# Designing a minibinder against antibiotic biosynthesis monooxygenase

Target, antibiotic biosynthesis monooxygenase from Pseudanabaena sp. PCC 7367: MMTDLRYYAFATISVKPEFFADAKQAILAILPQTLAEEGCEMFTLHTDYDGVDYDEAEPILYLYEIFADEAAFNFHHAQAYTKQVFEKYKTWLAGEVIIKRLKRLPPEI

Starting binder: SNEIVEELSKIIEDIQKIMAPLAAIYHDLGPEGRAIVKSILKALQGRVNRIEEIQEEIRRAEQ

Computed backbone of the complex, before any changes:
Amino acid sequence: MMTDLRYYAFATISVKPEFFADAKQAILAILPQTLAEEGCEMFTLHTDYDGVDYDEAEPILYLYEIFADEAAFNFHHAQAYTKQVFEKYKTWLAGEVIIKRLKRLPPEI
Amino acid sequence: SNEIVEELSKIIEDIQKIMAPLAAIYHDLGPEGRAIVKSILKALQGRVNRIEEIQEEIRRAEQ
Repeated sequence: MMTDLRYYAFATISVKPEFFADAKQAILAILPQTLAEEGCEMFTLHTDYDGVDYDEAEPILYLYEIFADEAAFNFHHAQAYTKQVFEKYKTWLAGEVIIKRLKRLPPEI
Repeated sequence: SNEIVEELSKIIEDIQKIMAPLAAIYHDLGPEGRAIVKSILKALQGRVNRIEEIQEEIRRAEQ
């Protein structure tokens, strides 16, 4: 029986309305480098289904991420391009980034 | 030397322009396609990293 070592992460990013476009672009700009990481398997950015209107009062960005293991997750967060996003976010966010580690629930055989 | 650093930056930009569309389609691919694209992205990022190291060496040499 193989143990699943993957690190599944779900990030909730509350953004000040005037900086939503900037916050969105900053994550999208590092997508090529992030996907180039050996241990990055998935890195997808989303927003609320109803949040396509740029004038929303409380826009939220969601990241769903899959890394090969915890070391791969830590590697991503150690990269200069990732750290630069977090530095910009100190000005742009309405609150702390909330990152939750998830467990995959495989179907029963 | 500053002109060389600027030309290297332009090469980095060209590489990043190639990487961007590959990254944009990554999640739409099956397992084999994702492996191929990841291999390409890793190779291209390796070139960018090496160019950045060269740029830093040039800047330090000019101090």

Every structure and outcome here is computed, and none is measured.

## Trial 1

What do M19E and A23F, in the binder's first helix, do?

Prediction: A large loss, with no reliable bound structure. Met19 lay against the target's Pro32, and Ala23 against its Leu31 and Pro32. Glutamate may suit this nonpolar patch poorly, though phenylalanine's share of the loss is unknown.

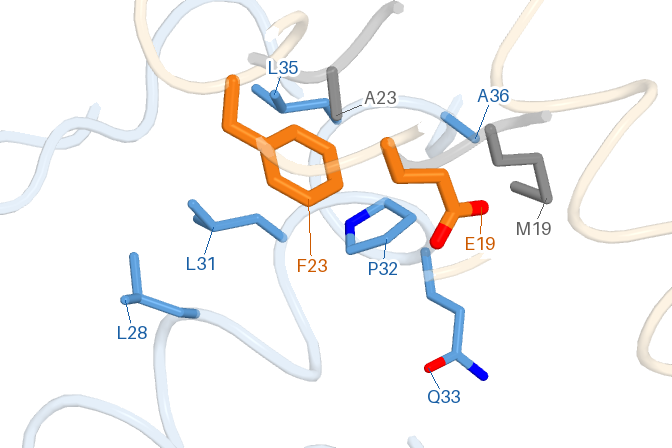
M19E and A23F near the target's Leu31 and Pro32, with old side chains gray, new ones orange and target residues blue. The close-ups each come from a single predicted structure, whose polar contacts are dashed; some don't hold up in repeat predictions, and the text doesn't count them.

## Trial 2

How do L41R and Q45I, in the second helix, fare?

Prediction: They score far below the incumbent, still the starting design, and docking becomes uncertain. Leu41 covered the target's Leu35 and Ala36, while Gln45 touched that same alanine. Placing a charge on this hydrophobic surface is a plausible cost.

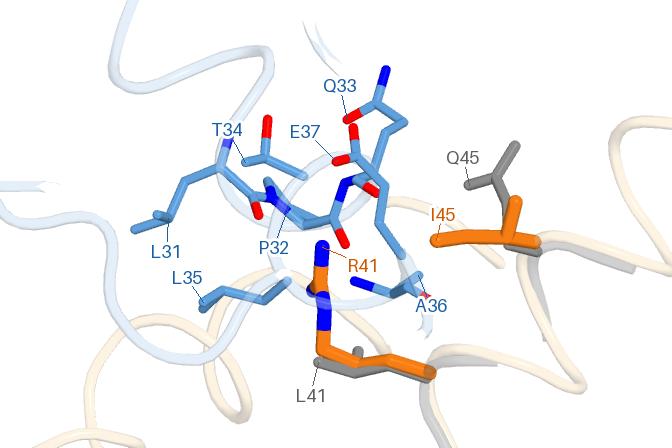
L41R and Q45I laid onto the earlier pose, near the target's Leu35 and Ala36.

## Trial 3

What about L41I alone?

Prediction: Predicted affinity falls, and the binder cannot be placed reliably. Isoleucine is as hydrophobic as leucine but branches nearer the backbone, so the fit against the target's Leu35 and Ala36 probably depends on shape.

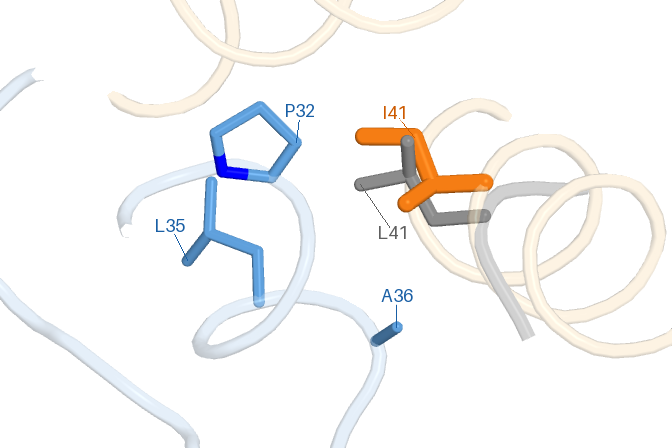
L41I beside the target's Pro32, Leu35 and Ala36.

## Trial 4

What follows from A23L and Y26S in the first helix?

Prediction: The modelled interface deteriorates sharply, leaving no dependable arrangement. Tyr26 rested on the target's Leu35 and hydrogen-bonded to its Glu41 backbone. Serine is probably too short for either role, although the larger residue at 23 may also contribute.

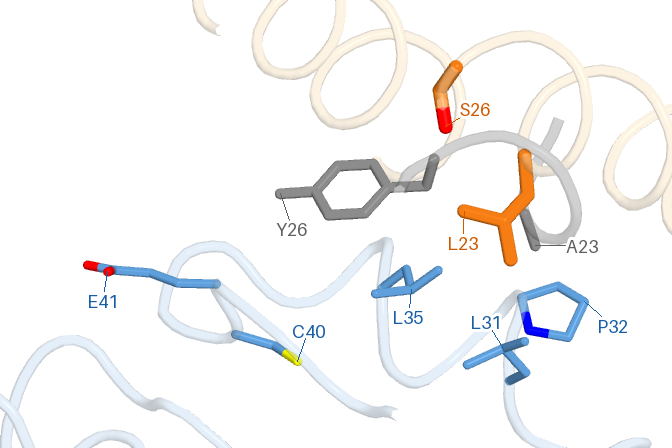
A23L and Y26S laid onto the earlier pose, near the target's Leu31, Leu35 and Glu41.

## Trial 5

How does Q16L, in the first helix, compare?

Prediction: A gain, making this the incumbent. Gln16 had no lasting contact, whereas leucine meets the target's Gln33, which also gains a hydrogen bond from binder Gln45. These additions apparently outweigh losing Tyr26's backbone bond and His27's packing against the target's Leu35 and Phe43.

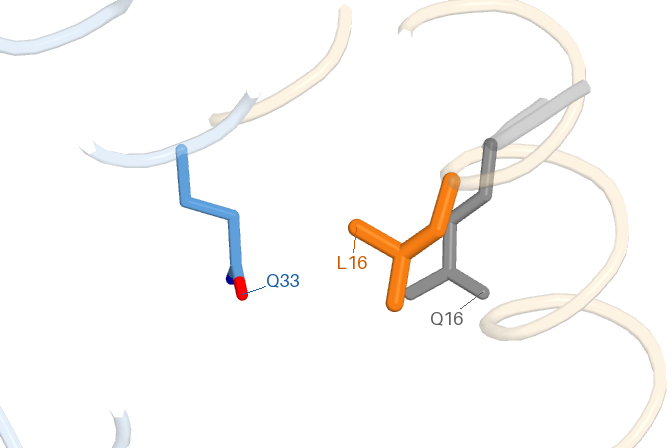
Q16L beside the target's Gln33.

## Trial 6

What happens with I36R and V48I in the second helix?

Prediction: The pair is superior by the score, and both are kept. Position 36 makes no stable target contact before or after, and either residue at 48 only grazes the target's Gln33. The contacts do not explain the gain.

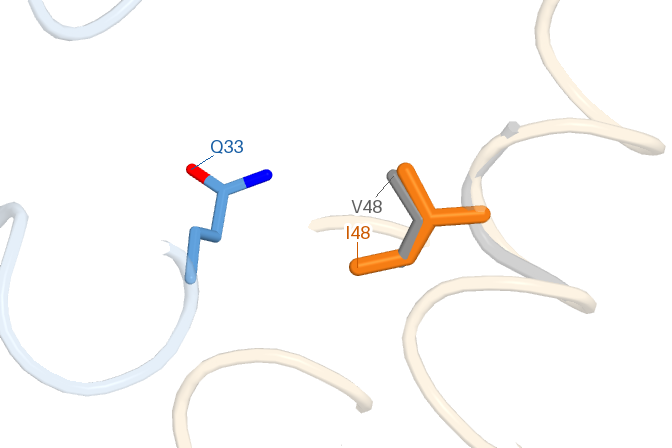
V48I near the target's Gln33.

## Trial 7

What do A23Y and K42W, one in each helix, bring?

Prediction: A loss, so neither is kept. Tyr23 retains alanine's contacts, adds the target's Leu35 and hydrogen-bonds to its Phe43 backbone, while binder His27 loses its bond to that backbone. Trp42 gives up lysine's salt bridge to the target's Glu38 and only brushes its Ala36, which binder Gln45 stops covering. A large ring can evidently fit at 23, but its new contacts seem not to repay these losses.

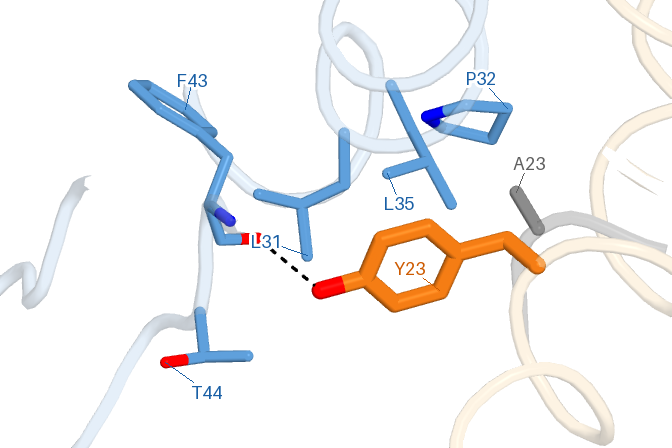
A23Y among the target's Leu31, Pro32, Leu35 and Phe43.

## Trial 8

How do I40E and L44Y, in the second helix, perform?

Prediction: The modelled interface improves, and both join the incumbent. Neither position holds a target contact, yet Tyr26 regains its bond to the target's Glu41 backbone, and His27 again meets the target's Leu35 and Phe43. The effect is presumably indirect, perhaps through how the binder's helices sit together.

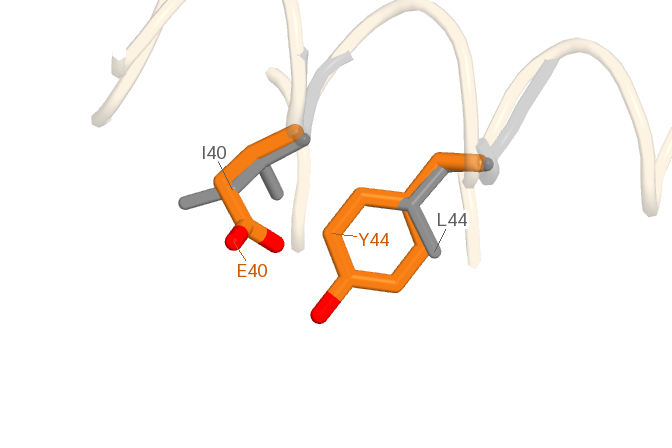
I40E and L44Y, with no target residue close enough to draw.

## Trial 9

What does R47I, in the second helix, do?

Prediction: The score is essentially unchanged, so the incumbent stays. Neither arginine nor isoleucine engages the target here, which may be why removing the charge matters little.

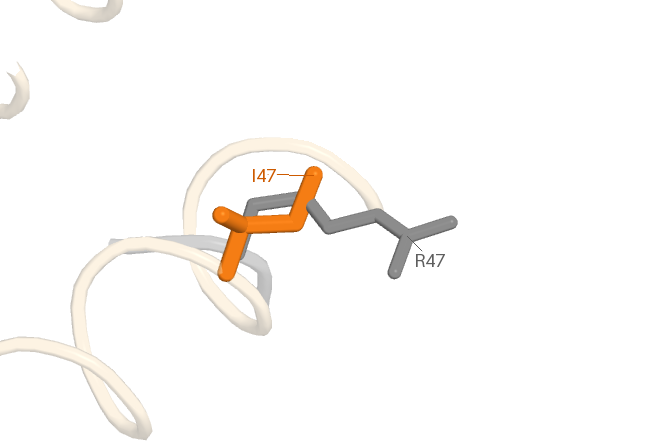
R47I, with no target residue close enough to draw.

## Trial 10

What comes of H27L, K38R, L41W and I48Q together?

Prediction: Predicted affinity falls steeply, and no trustworthy complex emerges. His27 lay against the target's Leu35, Met42, Phe43 and Thr44 and bonded to the Phe43 backbone, which leucine's side chain cannot do. Lys38 bonded to the backbone of the target's Leu35, Glu37 and Cys40, where arginine's broader tip may fit poorly. With 41 and 48 also changed, no single cause stands out.

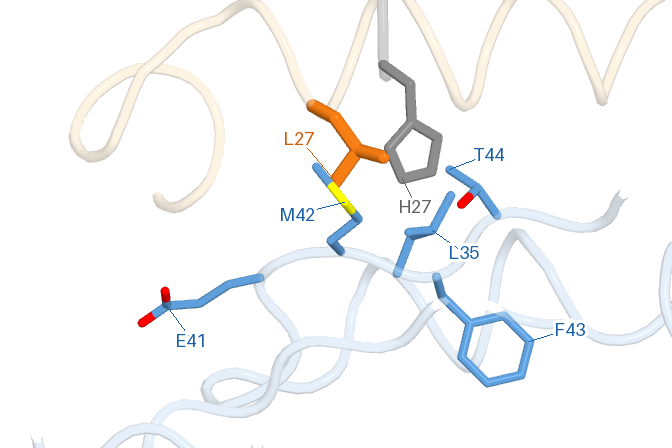
H27L near the target's Leu35, Met42, Phe43 and Thr44.

## Trial 11

How do M19E, H27L, K42E and I48F compare with the incumbent?

Prediction: They are far inferior by the score, with the binder's placement unresolved. Glu42 could repel the target's Glu38, which lysine attracted. Met19's nonpolar contact and His27's hydrogen bond are also at stake, so the loss may have several sources.

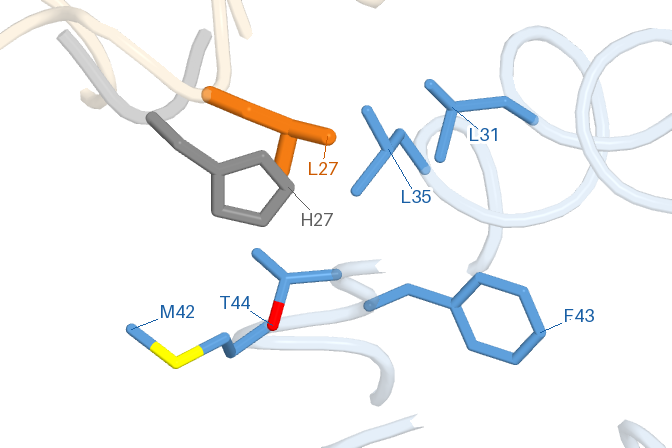
H27L laid onto the earlier pose, near the target's Met42, Phe43 and Thr44.

## Trial 12

What is the effect of M19F, A20V, K38P and L41M?

Prediction: A large loss, without a credible binding mode. Proline cannot supply Lys38's hydrogen bonds and tends to disrupt helices. The other mutations reshape side chains that faced the target's Pro32, Leu35 and Ala36, and their separate effects are unknown.

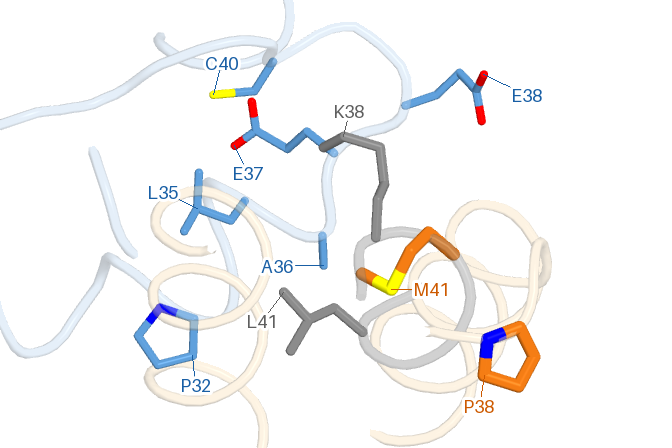
K38P and L41M laid onto the earlier pose, near the target's Leu35, Ala36, Glu37 and Cys40.

## Trial 13

How do L16Y, M19F, Q45Y and I48G fare?

Prediction: The variant scores far below the incumbent, and its docking is uncertain. Leu16, Gln45 and, faintly, Ile48 all met the target's Gln33, with Met19 on the neighbouring Pro32. Three new rings may crowd this patch, while glycine may loosen the second helix.

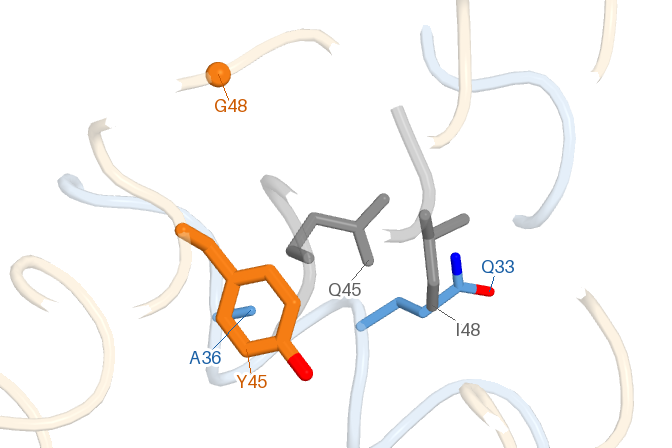
Q45Y and I48G laid onto the earlier pose, near the target's Gln33 and Ala36.

## Trial 14

What happens with L16I and Q45R?

Prediction: The modelled interface deteriorates, and both are dropped. Ile16 touches the target's Pro32 as well as Gln33. Arg45 keeps the target's Ala36, reaches its Phe75 and Tyr81, and hydrogen-bonds to Gln79 and Tyr81. However, it abandons the target's Gln33, and binder Lys42 loses its Ala36 contact. The original contacts may be worth more than the added ones.

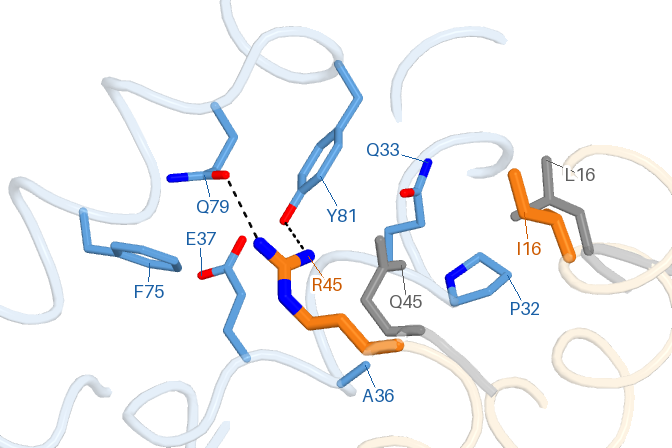
L16I and Q45R with the target's Pro32, Gln33, Ala36, Phe75, Gln79 and Tyr81.

## Trial 15

What do I4E, A43E, R47I and E62Q do together?

Prediction: Predicted affinity rises, and all four are carried forward. None of these positions makes a persistent target contact, so the interface offers no explanation. R47I alone was neutral, suggesting that the other mutations or the combination matter, perhaps by making the binder more negative.

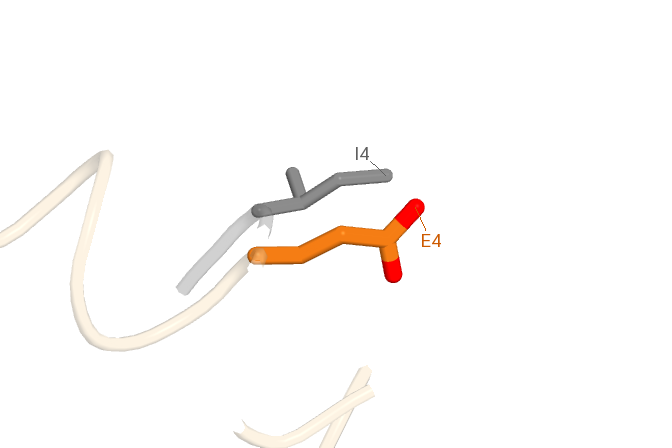
I4E, with no target residue close enough to draw.

## Trial 16

What follows from M19I and K38Q?

Prediction: A large loss, with no dependable bound arrangement, so the incumbent stands. Glutamine is shorter than lysine and uncharged, and probably cannot reproduce its bonds to the backbone of the target's Leu35, Glu37 and Cys40. Isoleucine may also follow the target's Pro32 less closely than flexible methionine.

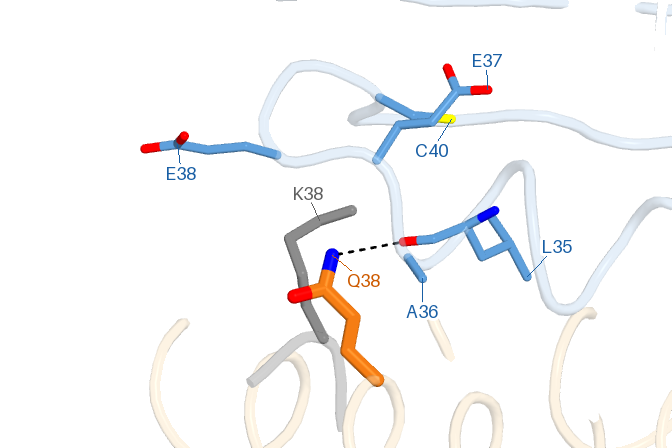
K38Q near the target's Leu35, Glu37 and Cys40.

## The final design

The best design comes from trial 15. It scores far above the start, has a confidently modelled interface, and carries I4E, Q16L, I36R, I40E, A43E, L44Y, R47I, V48I and E62Q.

Final binder: SNEEVEELSKIIEDILKIMAPLAAIYHDLGPEGRARVKSELKEYQGIINRIEEIQEEIRRAQQ

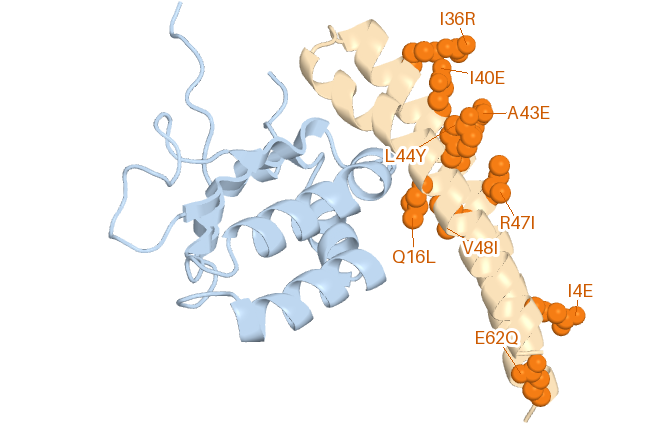
The final complex, target pale blue and binder pale orange, with side chains that differ from the start as orange spheres.

## What this target wants

The predictions favor nonpolar cover for the target's helix from Leu31 to Ala36. Binder Leu16 meets Gln33, Met19 and Ala23 meet Pro32, and Leu41 lies over Leu35 and Ala36. Shape appears important, since even isoleucine at 41 brings a predicted loss.

Around that patch, they favor keeping the polar partners. Tyr26 and His27 offer rings that both pack and bond to the target's backbone at Glu41 and Phe43, respectively. Lys38 bonds to the backbone where the target's helix ends, Lys42 pairs with its Glu38, and Gln45 bonds to its Gln33.

The predictions discourage charge at 19 or 41, removing either lysine, and trading established contacts for more numerous new ones, although these lessons come from combined mutations. Every predicted gain leaves the original contact residues in place and changes only positions at the edge of the interface or away from it.